# Mutating a minibinder against a DUF6285 protein

The target is a DUF6285 domain-containing protein from Pseudomonadota.

Target sequence: MNREEEMLSAEVSTDSLLSAVKSFLIESAAPHLEGRDRFNARVAANVLGIIQREQTIRPALQTLDQDAAARWLPDLDADANIVQQLSLALARREIENESGIFDYLKARQLLVTAINNPKYASRAIAKQRWQSN

Starting minibinder: SKKEKIQKIIEIVYEIAEKIEKLSPEERISIDFEDGEEILNKLYDEEDDEDIKEILDIVLFLFIGDDLLDFILILGLLENLLKN

All structures and changes in binding described here come from prediction, not experiment.

## Step 1: Glu54Asp/Leu69Tyr/Leu77Glu

These mutations come out behind the starting design, our first reference. Originally, binder Glu54 forms a salt bridge with target Lys106, while the leucines rest against target Val83, Phe102 and Leu105. The variant cannot be placed reliably. A charge at 77, facing hydrophobic side chains, is a plausible but unproven culprit.

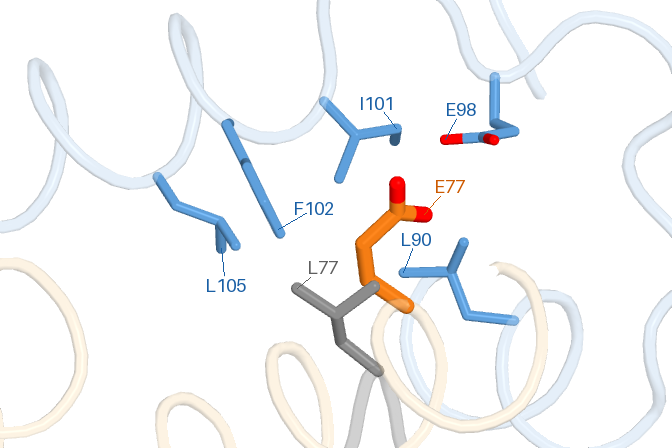
Leu77Glu near target Ile101, Phe102 and Leu105, with the old side chain gray, the new one orange and the target blue. Here and below, any dashes link polar atoms that lie close in one sampled model; the text goes by what most predictions agree on, which may be fewer bonds.

## Step 2: Glu54Phe/Leu73Met/Asn84Tyr

The variant scores below the reference. In the reference, binder Leu73 nestles against target Val83, Leu86, Tyr104 and Leu105, and Asn84 hydrogen-bonds to target Arg93. Phenylalanine at 54 cannot keep the salt bridge, but without a dependable model the loss cannot be assigned.

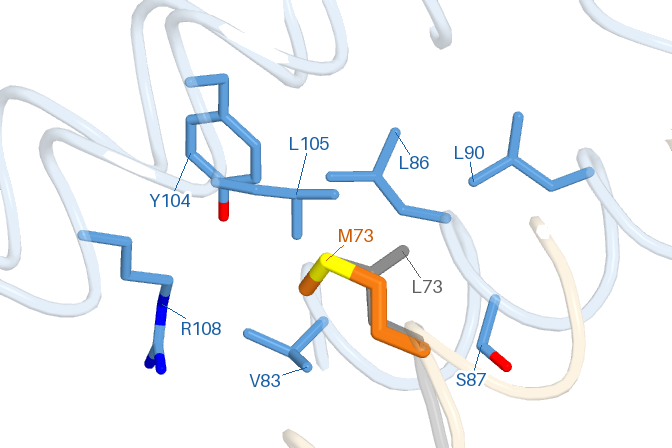
Leu73Met among target Val83, Leu86, Tyr104 and Leu105.

## Step 3: Ser30Gln

Ser30Gln leaves the prediction about level. Serine, in the binder's second helix, only grazes target Val43, whereas the longer glutamine reaches target Phe39. The added contact brings no evident benefit, and the reference stays.

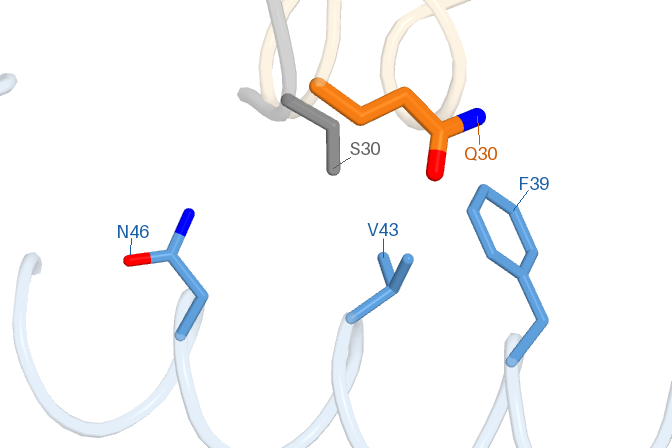
Ser30Gln beside target Phe39 and Val43.

## Step 4: Gly76Thr

With Gly76Thr, the design falls behind in the prediction. The glycine, in the binder's fifth helix, lies close to target Ser87, Leu90 and Ala91. Threonine may crowd this spot in the present design, although its position is too uncertain to tell.

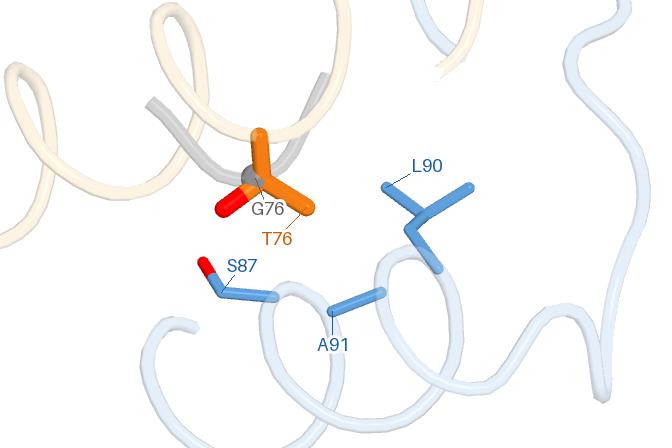
Gly76Thr facing target Ser87, Leu90 and Ala91.

## Step 5: Asp70Tyr

This mutation scores roughly even with the reference and is not kept. It removes the charge that pairs binder Asp70 with target Arg108. No trustworthy binding geometry emerges, so this is weak evidence that the salt bridge is dispensable.

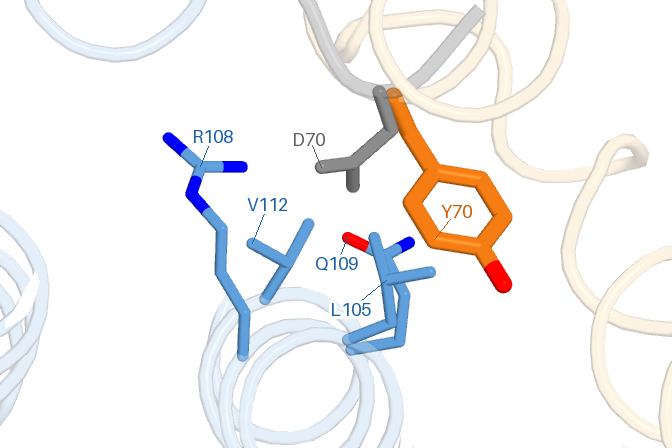
Asp70Tyr near target Arg108 and Gln109.

## Step 6: Ile55Gln/Leu69Val/Leu77Ala

Together these come out behind in the prediction. Binder Ile55 and Leu77 both lean on target Phe102, and Leu69 on target Val83. Each replacement is smaller or more polar, which probably thins the hydrophobic contact, though the variant's placement remains unresolved.

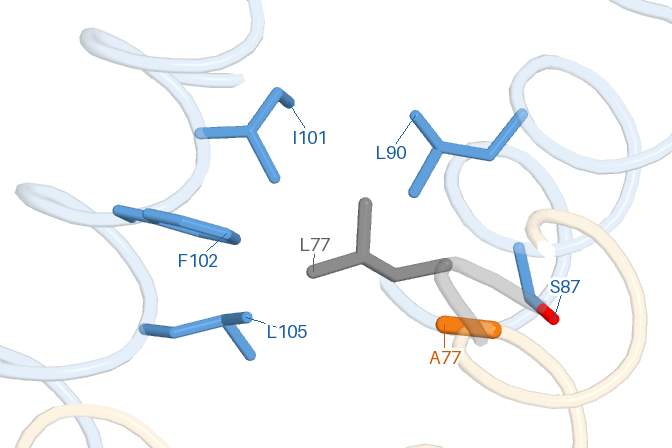
Leu77Ala near target Phe102 and Leu105, with the variant overlaid on the earlier design's pose.

## Step 7: Ser30Gln/Asp51Thr/Ile64Gly

This combination scores above the reference and replaces it. Binder Gln30 again meets target Phe39, and Thr51 brushes target Phe102, where aspartate had no lasting contact. Glycine at 64, in the fourth helix, gives up isoleucine's packing against target Thr113, Asn117 and Tyr120.

In exchange, target Tyr120 gains a backbone hydrogen bond from binder Leu60 and packing from Phe63. Removing a side chain may let the helix settle closer. Ser30Gln was neutral alone, which points toward the other mutations without separating them.

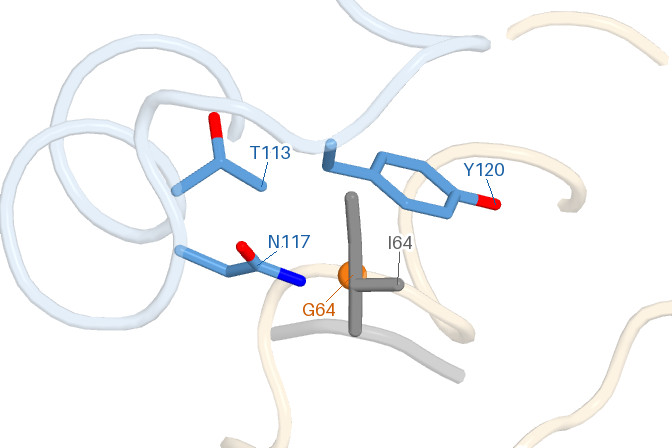
Ile64Gly beside target Thr113, Asn117 and Tyr120.

## Step 8: Gly76Thr

On the new reference, Gly76Thr comes out far behind in the prediction. The glycine still sits lightly against target Ser87, Leu90 and Ala91, and the threonine variant again has no reliable placement. The preceding changes have apparently not helped the binder accommodate it.

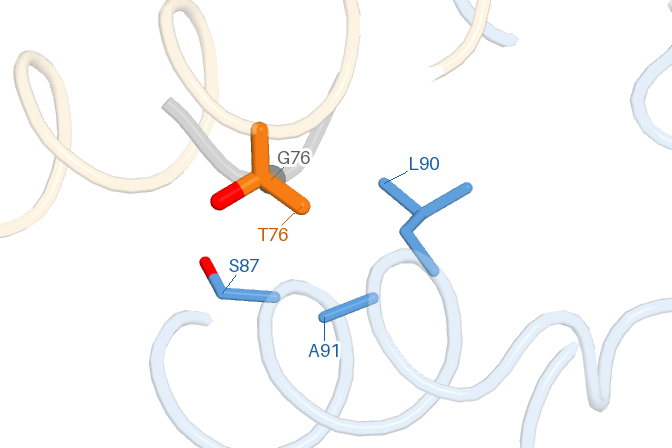
Gly76Thr next to target Ser87, Leu90 and Ala91.

## Step 9: Phe61Ile/Leu69Asp/Gly76Thr

The prediction puts this trio far ahead, and it becomes the reference. Binder Ile61 keeps phenylalanine's contacts with target Gln109, Leu110, Arg123 and Trp130 but lets go of Thr113 and Ala126. Binder Asp69 still touches target Val83 and adds hydrogen bonds to Asn81 and Gln84, which leucine's side chain cannot make. Binder Thr76 now packs against target Leu90 and Ala91.

Nearby, binder Ile58 trades target Phe102 for Trp130, and Glu54 and Ile55 also leave Phe102. A small shift in seating may explain why a threonine that hurt alone is now accommodated. No single mutation can claim the gain.

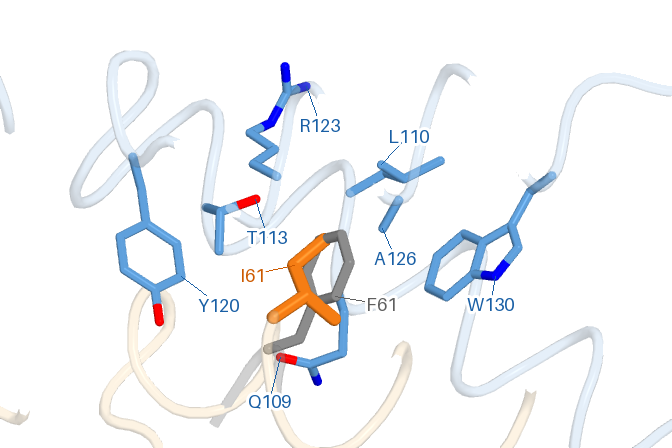
Phe61Ile among target Gln109, Leu110, Arg123 and Trp130.

## Step 10: Leu60Phe/Ile61Ala/Asp69Asn

These changes score below the reference. Binder Phe60 keeps the backbone hydrogen bond to target Tyr120 and adds contact with Ser122. However, Ala61 no longer reaches target Leu110 or Arg123, and Asn69 lacks the hydrogen bonds to target Asn81 and Gln84. An underfilled site at 61, weaker polar pairing at 69, or both could be responsible.

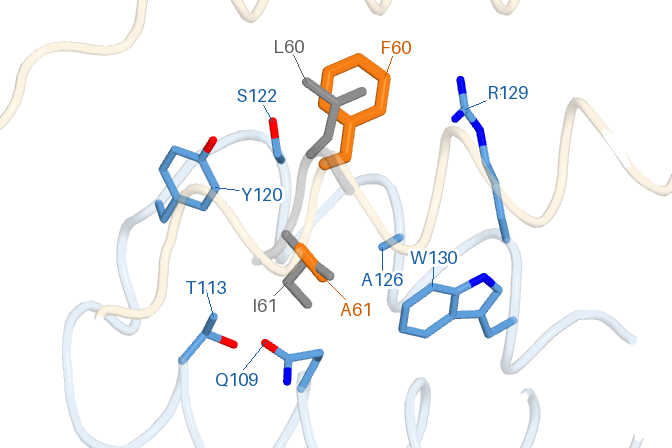
Ile61Ala and Leu60Phe near target Gln109, Tyr120, Ser122 and Trp130.

## Step 11: Leu62Arg

Arginine here leaves the design behind in the prediction. Binder Leu62 packs against target Gln109, which arginine scarcely reaches, and the backbone hydrogen bond between binder Gly65 and target Asn116 disappears. A positive charge may be unwelcome on a target helix already carrying Lys106 and Arg108.

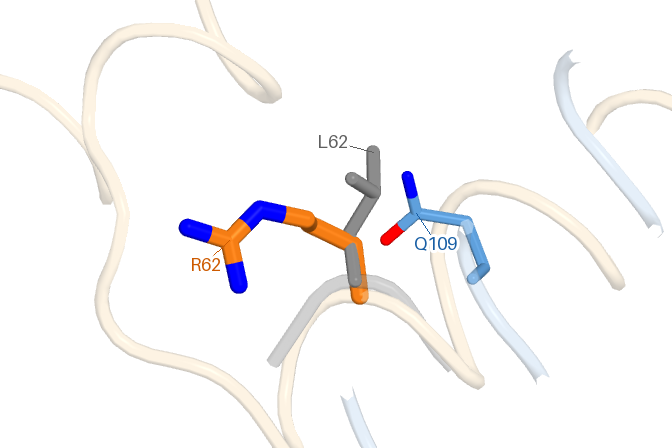
Leu62Arg beside target Gln109.

## Step 12: Ile29Glu/Glu37Gln/Asp67Val

The set scores about the same as the reference and is left out. Binder position 29 loses its faint contacts around target Val47. Binder Gln37 holds on to target Tyr120 but not Ser122, and Val67, in a loop, cannot form aspartate's salt bridge to target Arg108. These interactions may contribute little, unless opposing effects cancel.

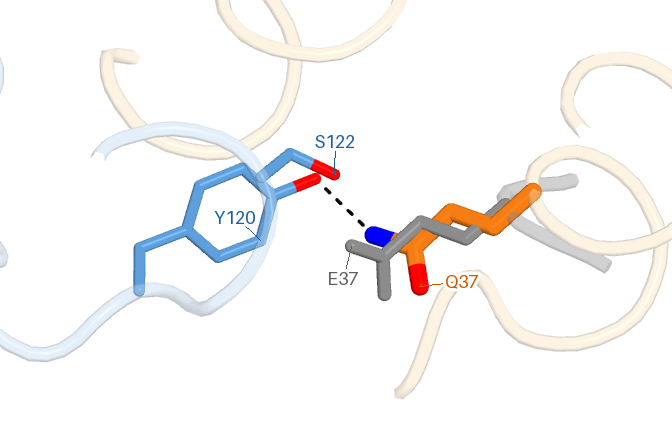
Glu37Gln near target Tyr120 and Ser122.

## Step 13: Leu62Met

Leu62Met comes out ahead in the prediction and joins the reference. Methionine keeps the contact with target Gln109 and extends to Leu105, while binder Ile58 regains target Phe102. Both arginine and methionine are long and flexible, so the contrast suggests that this site rewards reach when the side chain is hydrophobic.

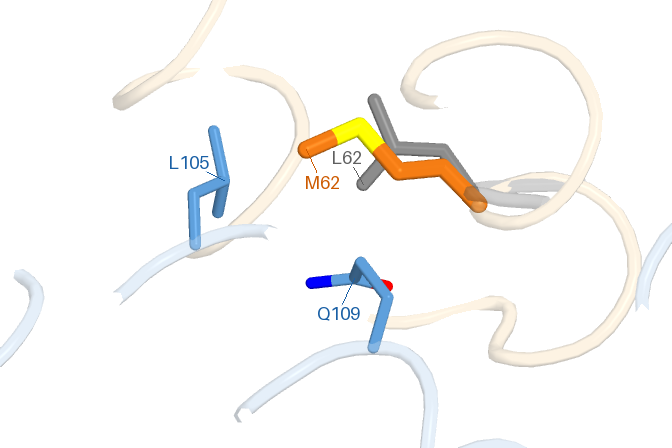
Leu62Met against target Leu105 and Gln109.

## Step 14: Phe63Leu

The leucine variant scores above the reference and is carried forward. Binder Phe63 packs against target Tyr120, whereas leucine makes only glancing contact. The contacts do not explain this gain.

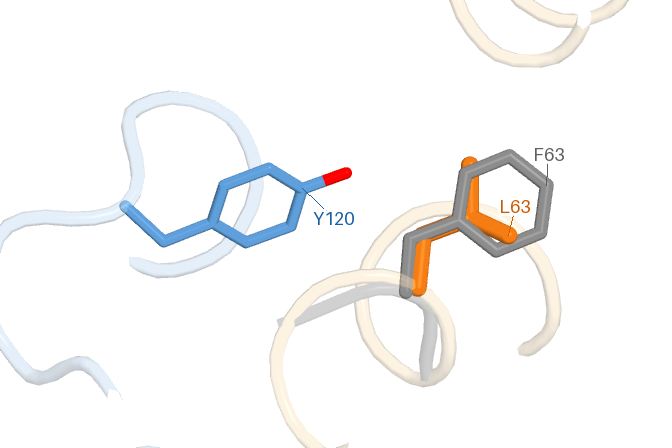
Phe63Leu beside target Tyr120.

## Step 15: Asn84Asp

The prediction barely moves with Asn84Asp, so asparagine stays. At the binder's C-terminus, it hydrogen-bonds to target Arg93. Aspartate could pair with that positive charge but makes no persistent contact, perhaps because chain ends are mobile.

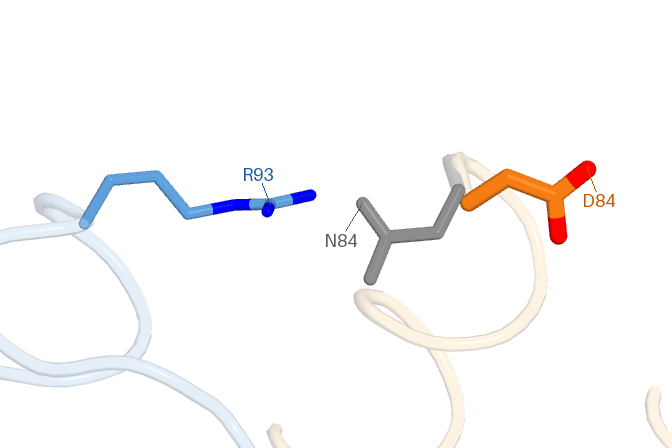
Asn84Asp near target Arg93.

## Step 16: Ile29Thr/Leu60Ile/Asn84Asp

This variant also comes out level, leaving the reference unchanged. Binder Thr29 packs against target Ile50, where isoleucine had only light contacts around target Val47. Binder Ile60 preserves the hydrogen bond to target Tyr120, as expected for a backbone interaction. Binder Asp84 now forms a salt bridge with target Arg93, but Ile58 loses target Trp130, and there is no net benefit.

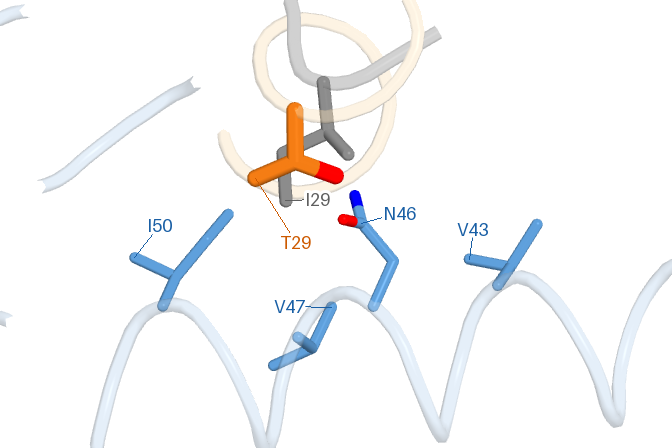
Ile29Thr near target Val43, Val47 and Ile50.

## Step 17: Ile61Tyr

Ile61Tyr scores far below the reference. Tyrosine retains much of isoleucine's packing and adds target Ala126 and a backbone hydrogen bond to Thr113, but loses Arg123. Binder Glu37 also loses its hydrogen bond to target Tyr120, and Met62 slips off target Leu105. The bulky ring probably disturbs the surrounding fit, consistent with the gain when Phe61 was replaced in step 9.

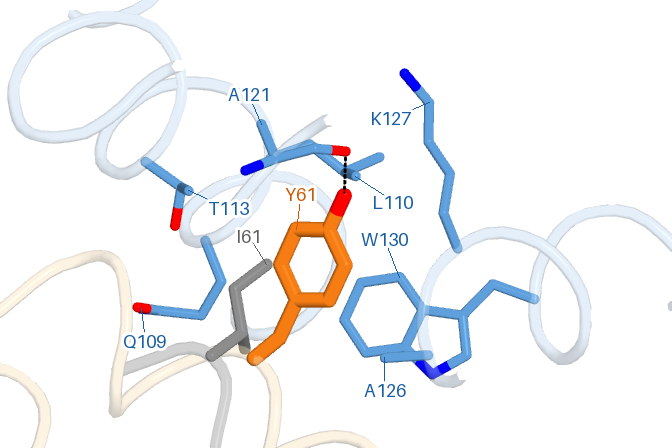
Ile61Tyr among target Gln109, Leu110, Thr113, Ala126 and Trp130.

## Step 18: Asp67Glu/Leu77Ile/Asn84Asp

The prediction is essentially unchanged, and these mutations are not adopted. Binder Glu67 rests on target Val112 instead of pairing with Arg108, while Asp84 pairs with target Arg93. Binder Ile77 keeps leucine's contacts with target Leu90, Ile101 and Phe102 and adds Leu105, which binder Met62 and Ile74 lose. Contacts seem to be redistributed more than improved.

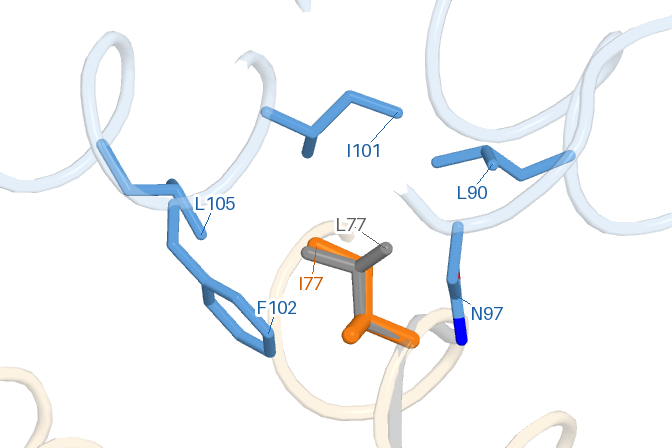
Leu77Ile among target Leu90, Ile101, Phe102 and Leu105.

## The resulting design

The best design is the reference from step 14, carrying Ser30Gln/Asp51Thr/Phe61Ile/Leu62Met/Phe63Leu/Ile64Gly/Leu69Asp/Gly76Thr. It scores far above the start, and its interface is predicted with confidence.

Final minibinder: SKKEKIQKIIEIVYEIAEKIEKLSPEERIQIDFEDGEEILNKLYDEEDDETIKEILDIVLIMLGGDDLDDFILILTLLENLLKN

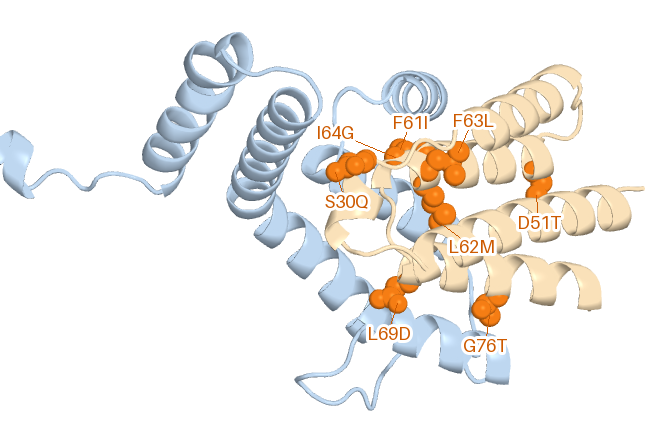
The whole final complex, with the target pale blue, the binder pale orange and side chains that differ from the start as orange spheres.

## What this target wants from a binder

The binder's fourth and fifth helices carry most of the modelled interface. The predictions favor a medium-sized aliphatic residue at binder position 61, against target Leu110 and Trp130, methionine at 62, reaching target Leu105, and leucine over phenylalanine at 63. They also support keeping binder Ile55, Ile58, Leu73 and Leu77 hydrophobic, covering the target surface from Val83 and Leu90 to Phe102, although these were never tested singly.

Around that core, the best model places binder Asp69 by target Asn81 and Gln84, and pairs binder Glu54, Asp57 and Asp70 with target Lys106, Arg129 and Arg108, respectively. Binder Gly64 and Asp69 are favored as parts of combinations, and Thr76 only alongside Ile61 and Asp69. Binder positions 29, 30, 67 and 84 appear more permissive.

The predictions argue against tyrosine at 61, arginine at 62 and threonine at 76 on its own and, less certainly, against alanine at 61 or a small or charged residue at 77. Overall, they favor side chains that fit together with their neighbors over those that simply add bulk or another contact.